The target was a bacterial GIY-YIG domain-containing protein: MFYVYVLKSKKDGGLYIGCTNDLKKRIEGHNAGKSSYTKKYIPWQLIYYEAFISKEDAYSREHALKYNAQGLRRLKERLRYTLAQVM

The starting antibody Fv, numbered sequentially along each chain, was: VH: QVQLVQSGAEVKKPGASVKVSCKASGYTSTRYPMNWMRQAPGQGLEWMGWIIPANGETTYADKFQGRVTFTLDTSISTAYMELSRLRSDDTAVYYCARPKDDDPDFDIIDIWGQGTLVTVSS VL: DVVMTQSPLSLPVTLGQPASISCRSSQSLRDYTPLYELHWYLQKPGQSPQLLIYEADDRFSGVPDRFSGSGSGTDFTLKISRVEAEDVGVYYCMQDLLGLPTFGQGTKLEIK

Modelled complex:
């Protein structure tokens, strides 16, 4: 299974979008500071994920969320109650 | 060790087309876009657009819309940029560039091809 | 789209002295992520650009610690604490919000 996931920083509320085949291990890695990208905004909370059998489908979905303002905007609308919770 | 190796310099007349290749040497993921930039002599860098290897989707900068086409041959890890109806002000060094796939969470452009000089002269 | 404005465009510096380059964006470079989508590149004479600083203030691997980045929102700065001869070239800021890069005009650093 390949997962496209969304994290929310508890430090400043920002989002991070990623893709992995081992969701638990990857999130633990982010919160352990193993990614130079995300270590400044630890801790991270998983707020959403999608699962795919095909990695190509997962990559396409990740790109739609990262590189298309419409894709992420539509997802944020679906997550309005999740995102309204202040951590 | 990932390298982007581009095709050689070309001389073209106005009105012609040029096709520049960019081959990834070593492993590169289909996850990240391949970007194309150009730099006219003595000028700054200009982004032309990108293509996503995973699904073939393209985005072209407005200035090049209708004149540029990006394609892929994933079987040989090669991206192509074709620019048509060349003008003298298309004389530039053309670059491909993308993230190196060393860190699955690092998506910053950090490897560049060596550049391909395209000269358009009458 | 996002316009990046650099200053100065020409920067003559005496060896061993500090240098500072400014970059301003036409809109905030922090949209949905806590990470600023602002990066700095150096193009040495006759070479392809190379990444120096990513995410406003993180040095790329192998970049000397005399290079530092700072800034937030729309205003960003690259500093060189002590200019060396190998630092000659053109410095570009670049934003890549939503995967749509735009570059500043470039700052040509020269030894005077």
């Amino acid at each position: 299974m390949f997962y496209v996931y969304v994290l929310k920083s508890k430090k400043d509320g920002g989002l991070y979008i990623g893709c992995t085949n081992d969701l638990k291990k990857r999130i633990e890695g982010h919160n352990a500071g193993k990614s130079s990208y995300t270590k400044k905004y630890i801790p991270w909370q998983l707020i959403y994920y999608e699962a795919f059998i095909s990695k190509e489908d997962a990559y396409s979905r990740e790109h739609a969320l990262k590189y298309n303002a419409q894709g992420l905007r539509r997802l944020k609308e679906r997550l309005r109650y999740t995102l309204a919770q202040v951590m | 060790q990932v390298q982007l190796v581009q095709s050689g310099a070309e001389v073209k007349k106005p009105g012609a087309s040029v096709k520049v290749s960019c081959k990834a040497s070593g492993y590169t993921s289909t996850r990240y876009p391949m970007n194309w930039m150009r730099q006219a002599p003595g000028q700054g860098l200009e982004w032309m657009g990108w293509i996503i290897p995973a699904n073939g989707e393209t985005t072209y900068a407005d200035k090049f819309q209708g004149r540029v086409t990006f394609t892929l041959d994933t079987s040989i890890s090669t991206a192509y940029m074709e620019l048509s109806r060349l003008r003298s002000d298309d004389t530039a060094v053309y670059y491909c560039a993308r993230p190196k796939d060393d860190d699955p969470d690092f998506d910053i452009i950090d490897i560049w091809g060596q550049g391909t000089l395209v000269t358009v002269s009458s | 789209d996002v316009v990046m404005t650099q200053s100065p465009l020409s920067l003559p510096v005496t060896l061993g002295q500090p240098a500072s380059i400014s970059c301003r964006s036409s809109q905030s470079l922090r949209d949905y992520t806590p990470l600023y989508e602002l990066h700095w590149y150096l193009q040495k004479p006759g070479q392809s650009p190379q990444l120096l600083i990513y995410e406003a203030d993180d040095r790329f691997s192998g970049v000397p610690d005399r290079f530092s980045g700072s800034g937030s929102g729309t205003d960003f700065t690259l500093k060189i604490s002590r200019v060396e001869a190998e630092d000659v070239g053109v410095y570009y800021c670049m934003q890549d919000l939503l995967g749509l890069p735009t570059f500043g005009q470039g700052t040509k650093l020269e030894i005077k």

All structures and effects on binding described here were computed predictions, presumably reasonable but not measured.

The first variant carried VL G99S, at a CDR-L3 glycine that grazed target Y67. Against the starting design, it was predicted to lose heavily on binding. The complex could not be modelled with confidence, so contacts offered no explanation. The loop may need the small size or backbone freedom of glycine.

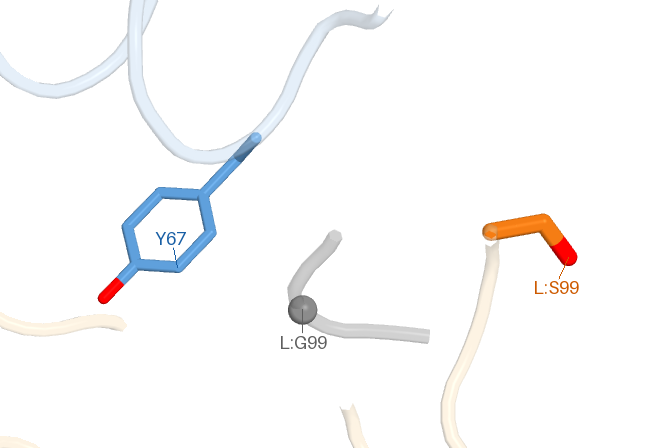
VL G99S near target Y67, overlaid on the starting pose, with the old residue in gray, the new one in orange and the target in blue. These views use one predicted model apiece and draw its polar contacts as dashes; the description keeps to bonds found in a majority of the models.

VL Y32L replaced a CDR-L1 tyrosine that lay against target I17 and L72 and shared a backbone hydrogen bond with target L15. The predicted interface was about as good as that of the starting design. Leucine only brushed target L15 and K76, which suggested that the tyrosine's contacts were dispensable.

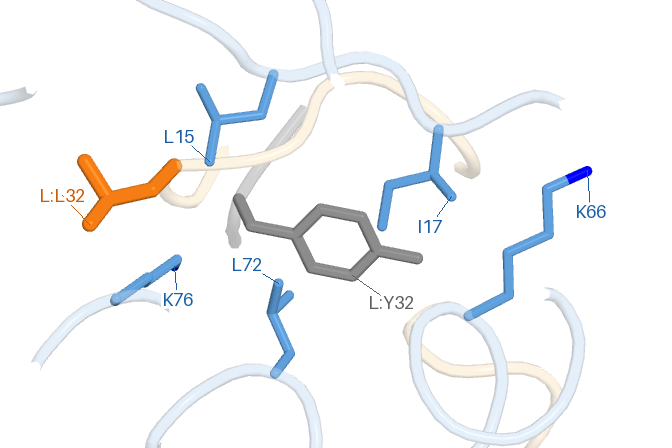
VL Y32L with target L15, I17, K66, L72 and K76.

VH R31N and VL E55I were examined together. In CDR-H1, R31 touched target Y59, formed a salt bridge with E62 and a backbone hydrogen bond to H63, and sat near the like-charged K66. In CDR-L2, E55 rested on target Y37. Predicted binding was diminished, and no reliable pose emerged. Losing the salt bridge may have contributed, but neither mutation was tested alone.

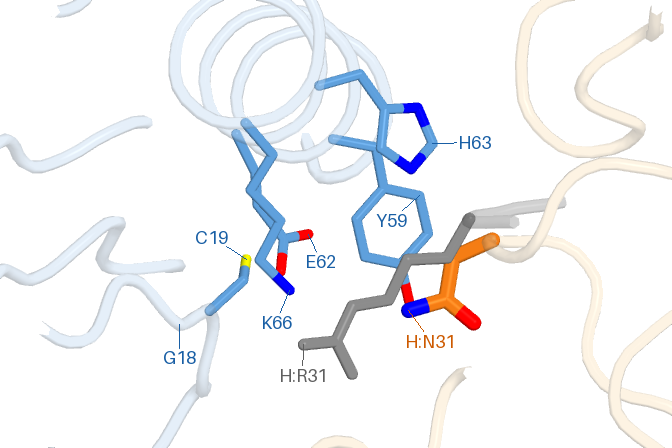
VH R31N with target Y59, E62, H63 and K66.

The next variant paired VH D107E, at a CDR-H3 aspartate salt-bridged to target K66, with VL T33G, at a CDR-L1 threonine in marginal contact with target L15. Following these mutations, the Fv was expected to bind less tightly than the starting design. Its placement on the target was uncertain, leaving open whether the longer acid or a more flexible CDR-L1 was responsible.

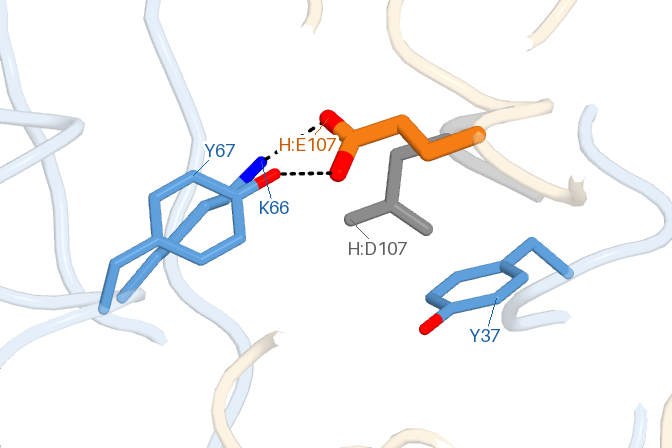
VH D107E with target Y37, K66 and Y67.

VH I52F changed a CDR-H2 isoleucine that contacted target H63. Against the starting design, it won on predicted binding and became the current lead. Phenylalanine spanned target Y59, S60 and H63. VH P33 also settled against target H63, while VH A54 eased away from target Y59. The broad ring probably covered this partly aromatic helix face better than isoleucine could.

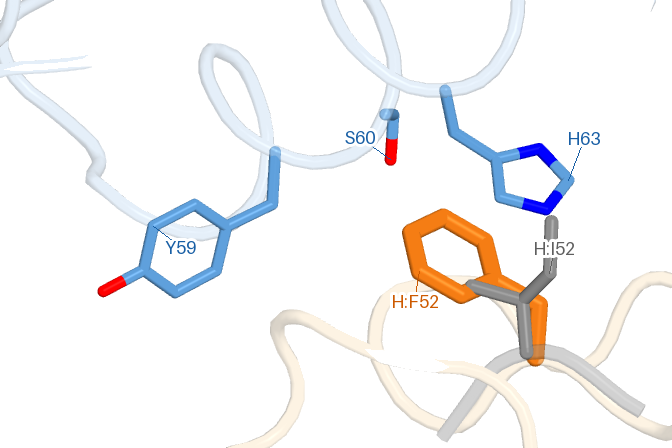
VH I52F with target Y59, S60 and H63.

VH A54E altered a CDR-H2 alanine that now only skimmed target E56, Y59 and S60. The predicted interface was worse than that of the current lead. Glutamate pressed against target E56, VH N55 lost its hydrogen bond to target S60, and VH F52 lost its packing against target Y59. Charge repulsion and crowding of these neighbours were plausible causes.

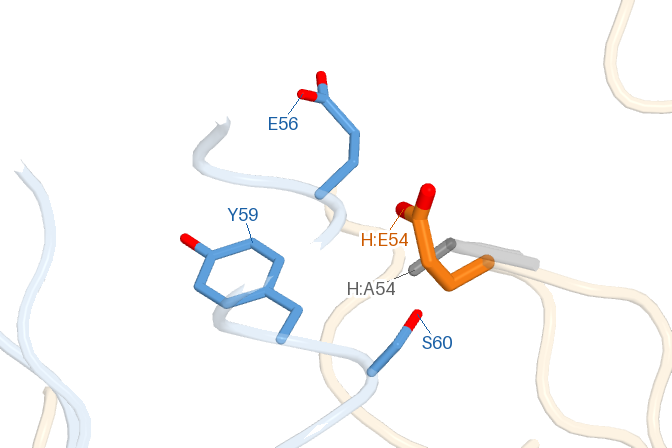
VH A54E with target E56, Y59 and S60.

VH D107E was then examined alone. In the current lead, the aspartate bridged to target K66 and hydrogen-bonded to Y37 and Y67. Modelled binding was essentially unaffected, and the mutation was not kept. Glutamate retained the salt bridge but not the hydrogen bonds, and VH I108 lost its packing with target Y37, so the charge may have mattered most. The result also pointed to VL T33G, or the combination, in the earlier loss, although the backgrounds differed.

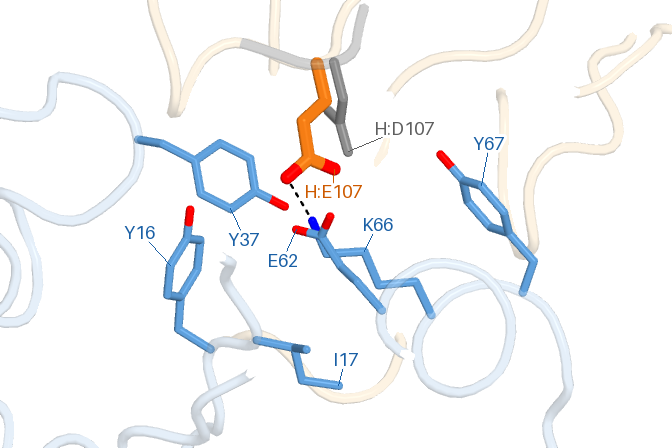
VH D107E with target Y16, I17, Y37, E62, K66 and Y67.

VH F52T, replacing the ring across target Y59, S60 and H63, was combined with VL T33F, at the threonine bordering target L15. Following these mutations, the Fv was expected to bind far less tightly. VH T52 reached only target H63. VL F33 met target L15, I17 and L72, but VL Y32 lost target I17 and VL P34 lost target D12. Reduced helix coverage, a disturbed CDR-L1 or both could have outweighed the new packing.

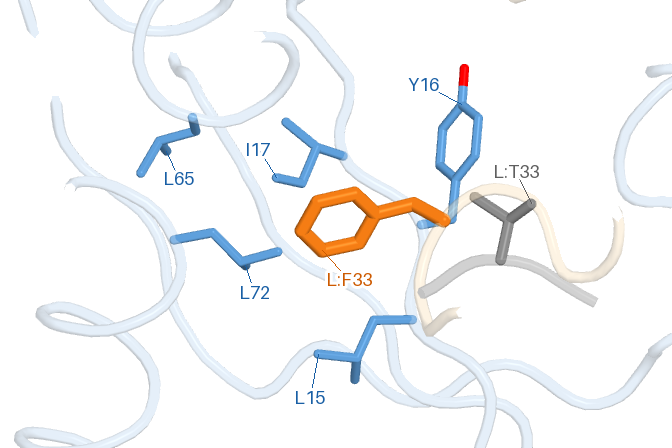
VL T33F with target L15, Y16, I17, L65 and L72.

VL Y32L was next paired with VL L35P. The tyrosine lay on target L15, I17 and L72, and the CDR-L1 leucine on target Y37 and Y41. The variant roughly tied with the current lead on predicted binding and was set aside. VL L32 contacted target L72 and K76, while the new proline scarcely reached the two target tyrosines. VL P34 lost its hydrogen bond to target Y41 and its contact with W44, and VL L98 gained target A69. The contacts did not explain why these losses cost so little.

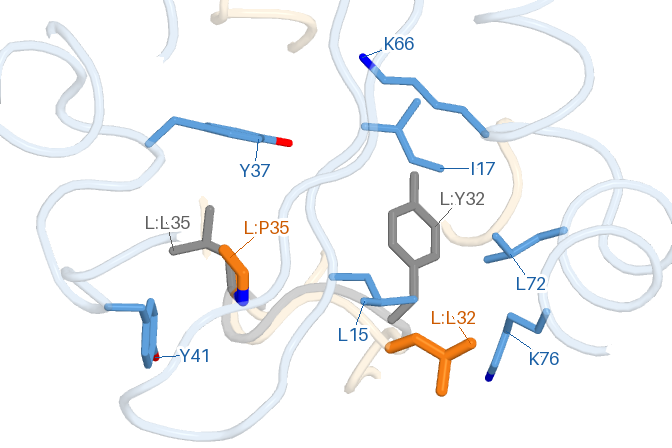
VL Y32L and L35P with target L15, I17, Y37, Y41, L72 and K76.

VL Y32F removed only the hydroxyl from the tyrosine on target L15, I17 and L72. The predicted interface was about equal to that of the current lead, which was retained. Phenylalanine preserved these contacts and the backbone hydrogen bond, and also touched target K66. The hydroxyl apparently contributed little.

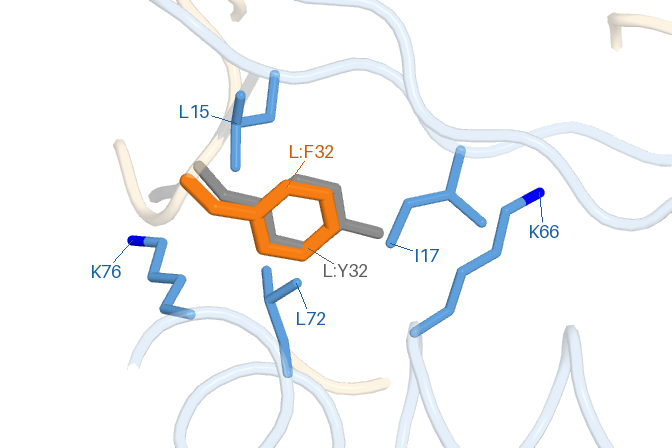
VL Y32F with target L15, I17, K66, L72 and K76.

VH F52V was examined as a single mutation of the ring covering target Y59, S60 and H63. Computed binding was diminished. Like isoleucine and threonine, valine contacted only target H63, supporting the inference that β-branched side chains lacked the reach for this patch.

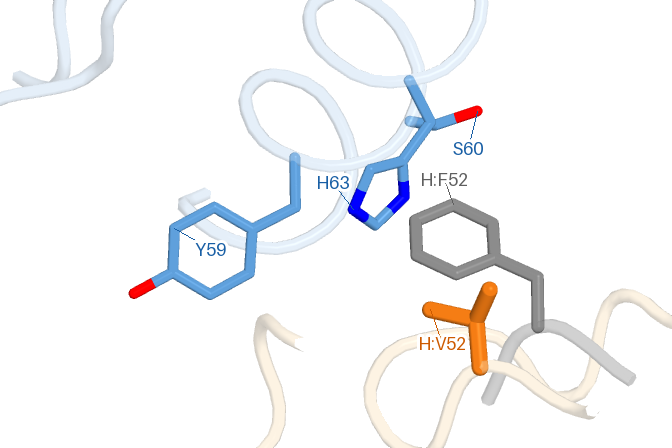
VH F52V with target Y59, S60 and H63.

VH P33N replaced the CDR-H1 proline that leaned on target H63. Following this mutation, the Fv was expected to bind more tightly, and it became the current lead, with VH F52 retained. Asparagine hydrogen-bonded to target H63. Its amide probably suited the polar imidazole better than the nonpolar proline ring had.

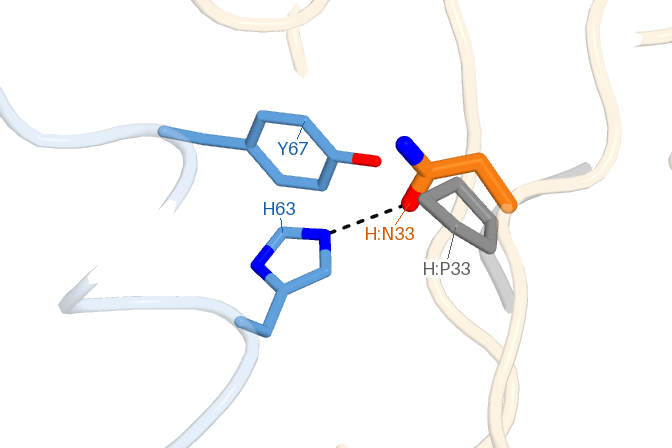
VH P33N with target H63 and Y67.

VL Y32F and VL L35V were then introduced together, at residues facing target L15, I17 and L72 and target Y37 and Y41, respectively. Against the current lead, the prediction was an approximate tie, and neither was carried forward. Both new residues kept the same partners, as might be expected of conservative mutations.

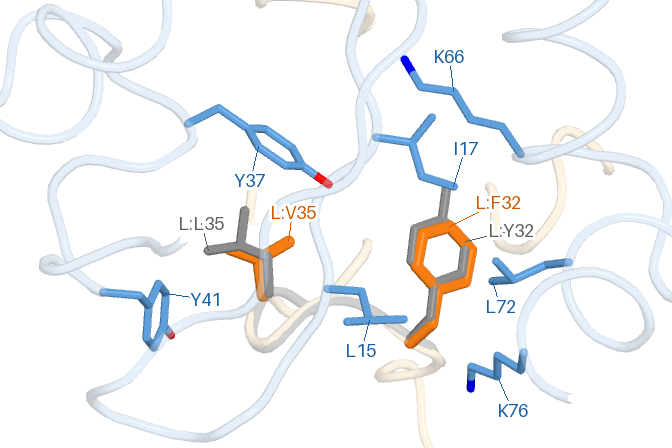
VL Y32F and L35V with target L15, I17, Y37, Y41 and L72.

VH P104E, at a CDR-H3 proline resting on target R26, was combined with VL L35F, at the leucine beside target Y37 and Y41. The predicted interface was better than that of the current lead, and both mutations were kept. Glutamate formed a salt bridge with target R26, against which VH D105 now also packed. Phenylalanine contacted target Y16, Y37, T38, Y41 and W44. Charge pairing and fuller occupation of this aromatic cluster were both plausible contributors, but their effects were not separated.

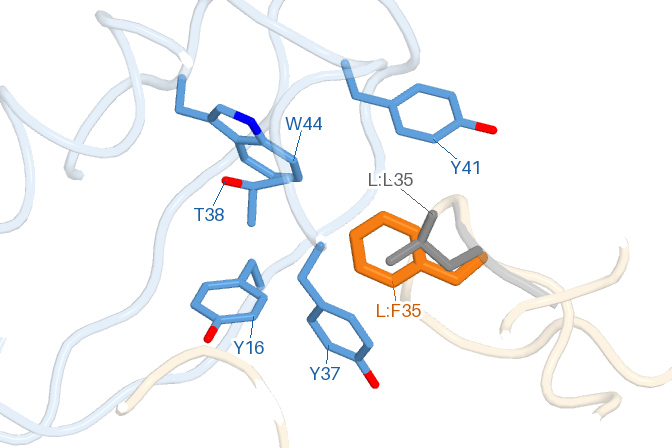
VL L35F with target Y16, Y37, T38, Y41 and W44.

VH A54H changed the alanine lying just within reach of target E56, Y59 and S60. Predicted binding was greatly diminished. Histidine hydrogen-bonded to target S60 and the backbone of E56, and VH D105 gained a hydrogen bond to target Y5, but the bond from VH N55 to target S60 disappeared. Glutamate at VH 54 had removed the same bond, suggesting that bulk was poorly tolerated here even when it brought new contacts.

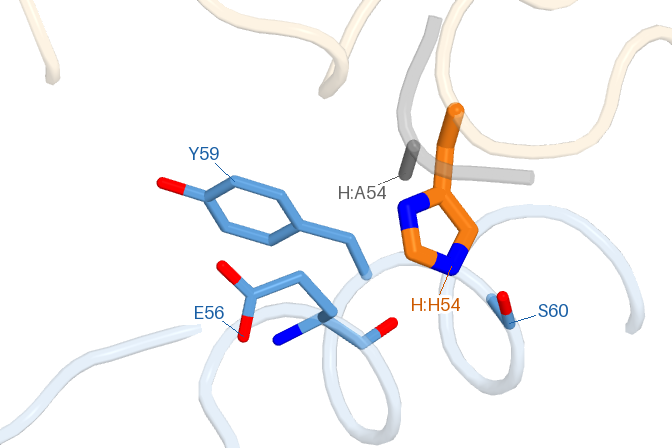
VH A54H with target E56, Y59 and S60.

The best design carried VH P33N, I52F and P104E with VL L35F. It was confidently modelled and predicted to bind far better than the starting Fv. Its sequence was: VH: QVQLVQSGAEVKKPGASVKVSCKASGYTSTRYNMNWMRQAPGQGLEWMGWIFPANGETTYADKFQGRVTFTLDTSISTAYMELSRLRSDDTAVYYCARPKDDDEDFDIIDIWGQGTLVTVSS VL: DVVMTQSPLSLPVTLGQPASISCRSSQSLRDYTPFYELHWYLQKPGQSPQLLIYEADDRFSGVPDRFSGSGSGTDFTLKISRVEAEDVGVYYCMQDLLGLPTFGQGTKLEIK

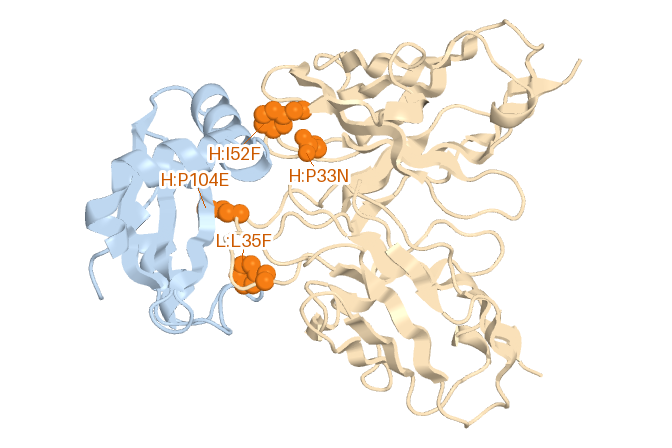
The final complex, with the target in pale blue, the Fv in pale orange and side chains that differ from the start as orange spheres.

Overall, the predictions favored an aromatic ring at VH 52 across target Y59, S60 and H63, and a hydrogen-bonding amide at VH 33 for target H63. They also favored, as a pair, an acid at VH 104 beside target R26 and an aromatic ring at VL 35 among target Y16, Y37, Y41 and W44. Salt bridges surrounded these contacts, though most were not tested individually: VH R31, D105 and D107 paired with target E62, R26 and K66, respectively, VL R30 with target D12, and VL D57 and D58 with target K40. Either acid served at VH 107, and VL 32 accepted tyrosine, phenylalanine or leucine. The predictions disfavored larger residues in place of VH A54, β-branched residues at VH 52 and serine in place of VL G99. Mutations of VH R31, VL T33 and VL E55 also warranted caution, although they fared poorly only as parts of double mutants and were never tried alone.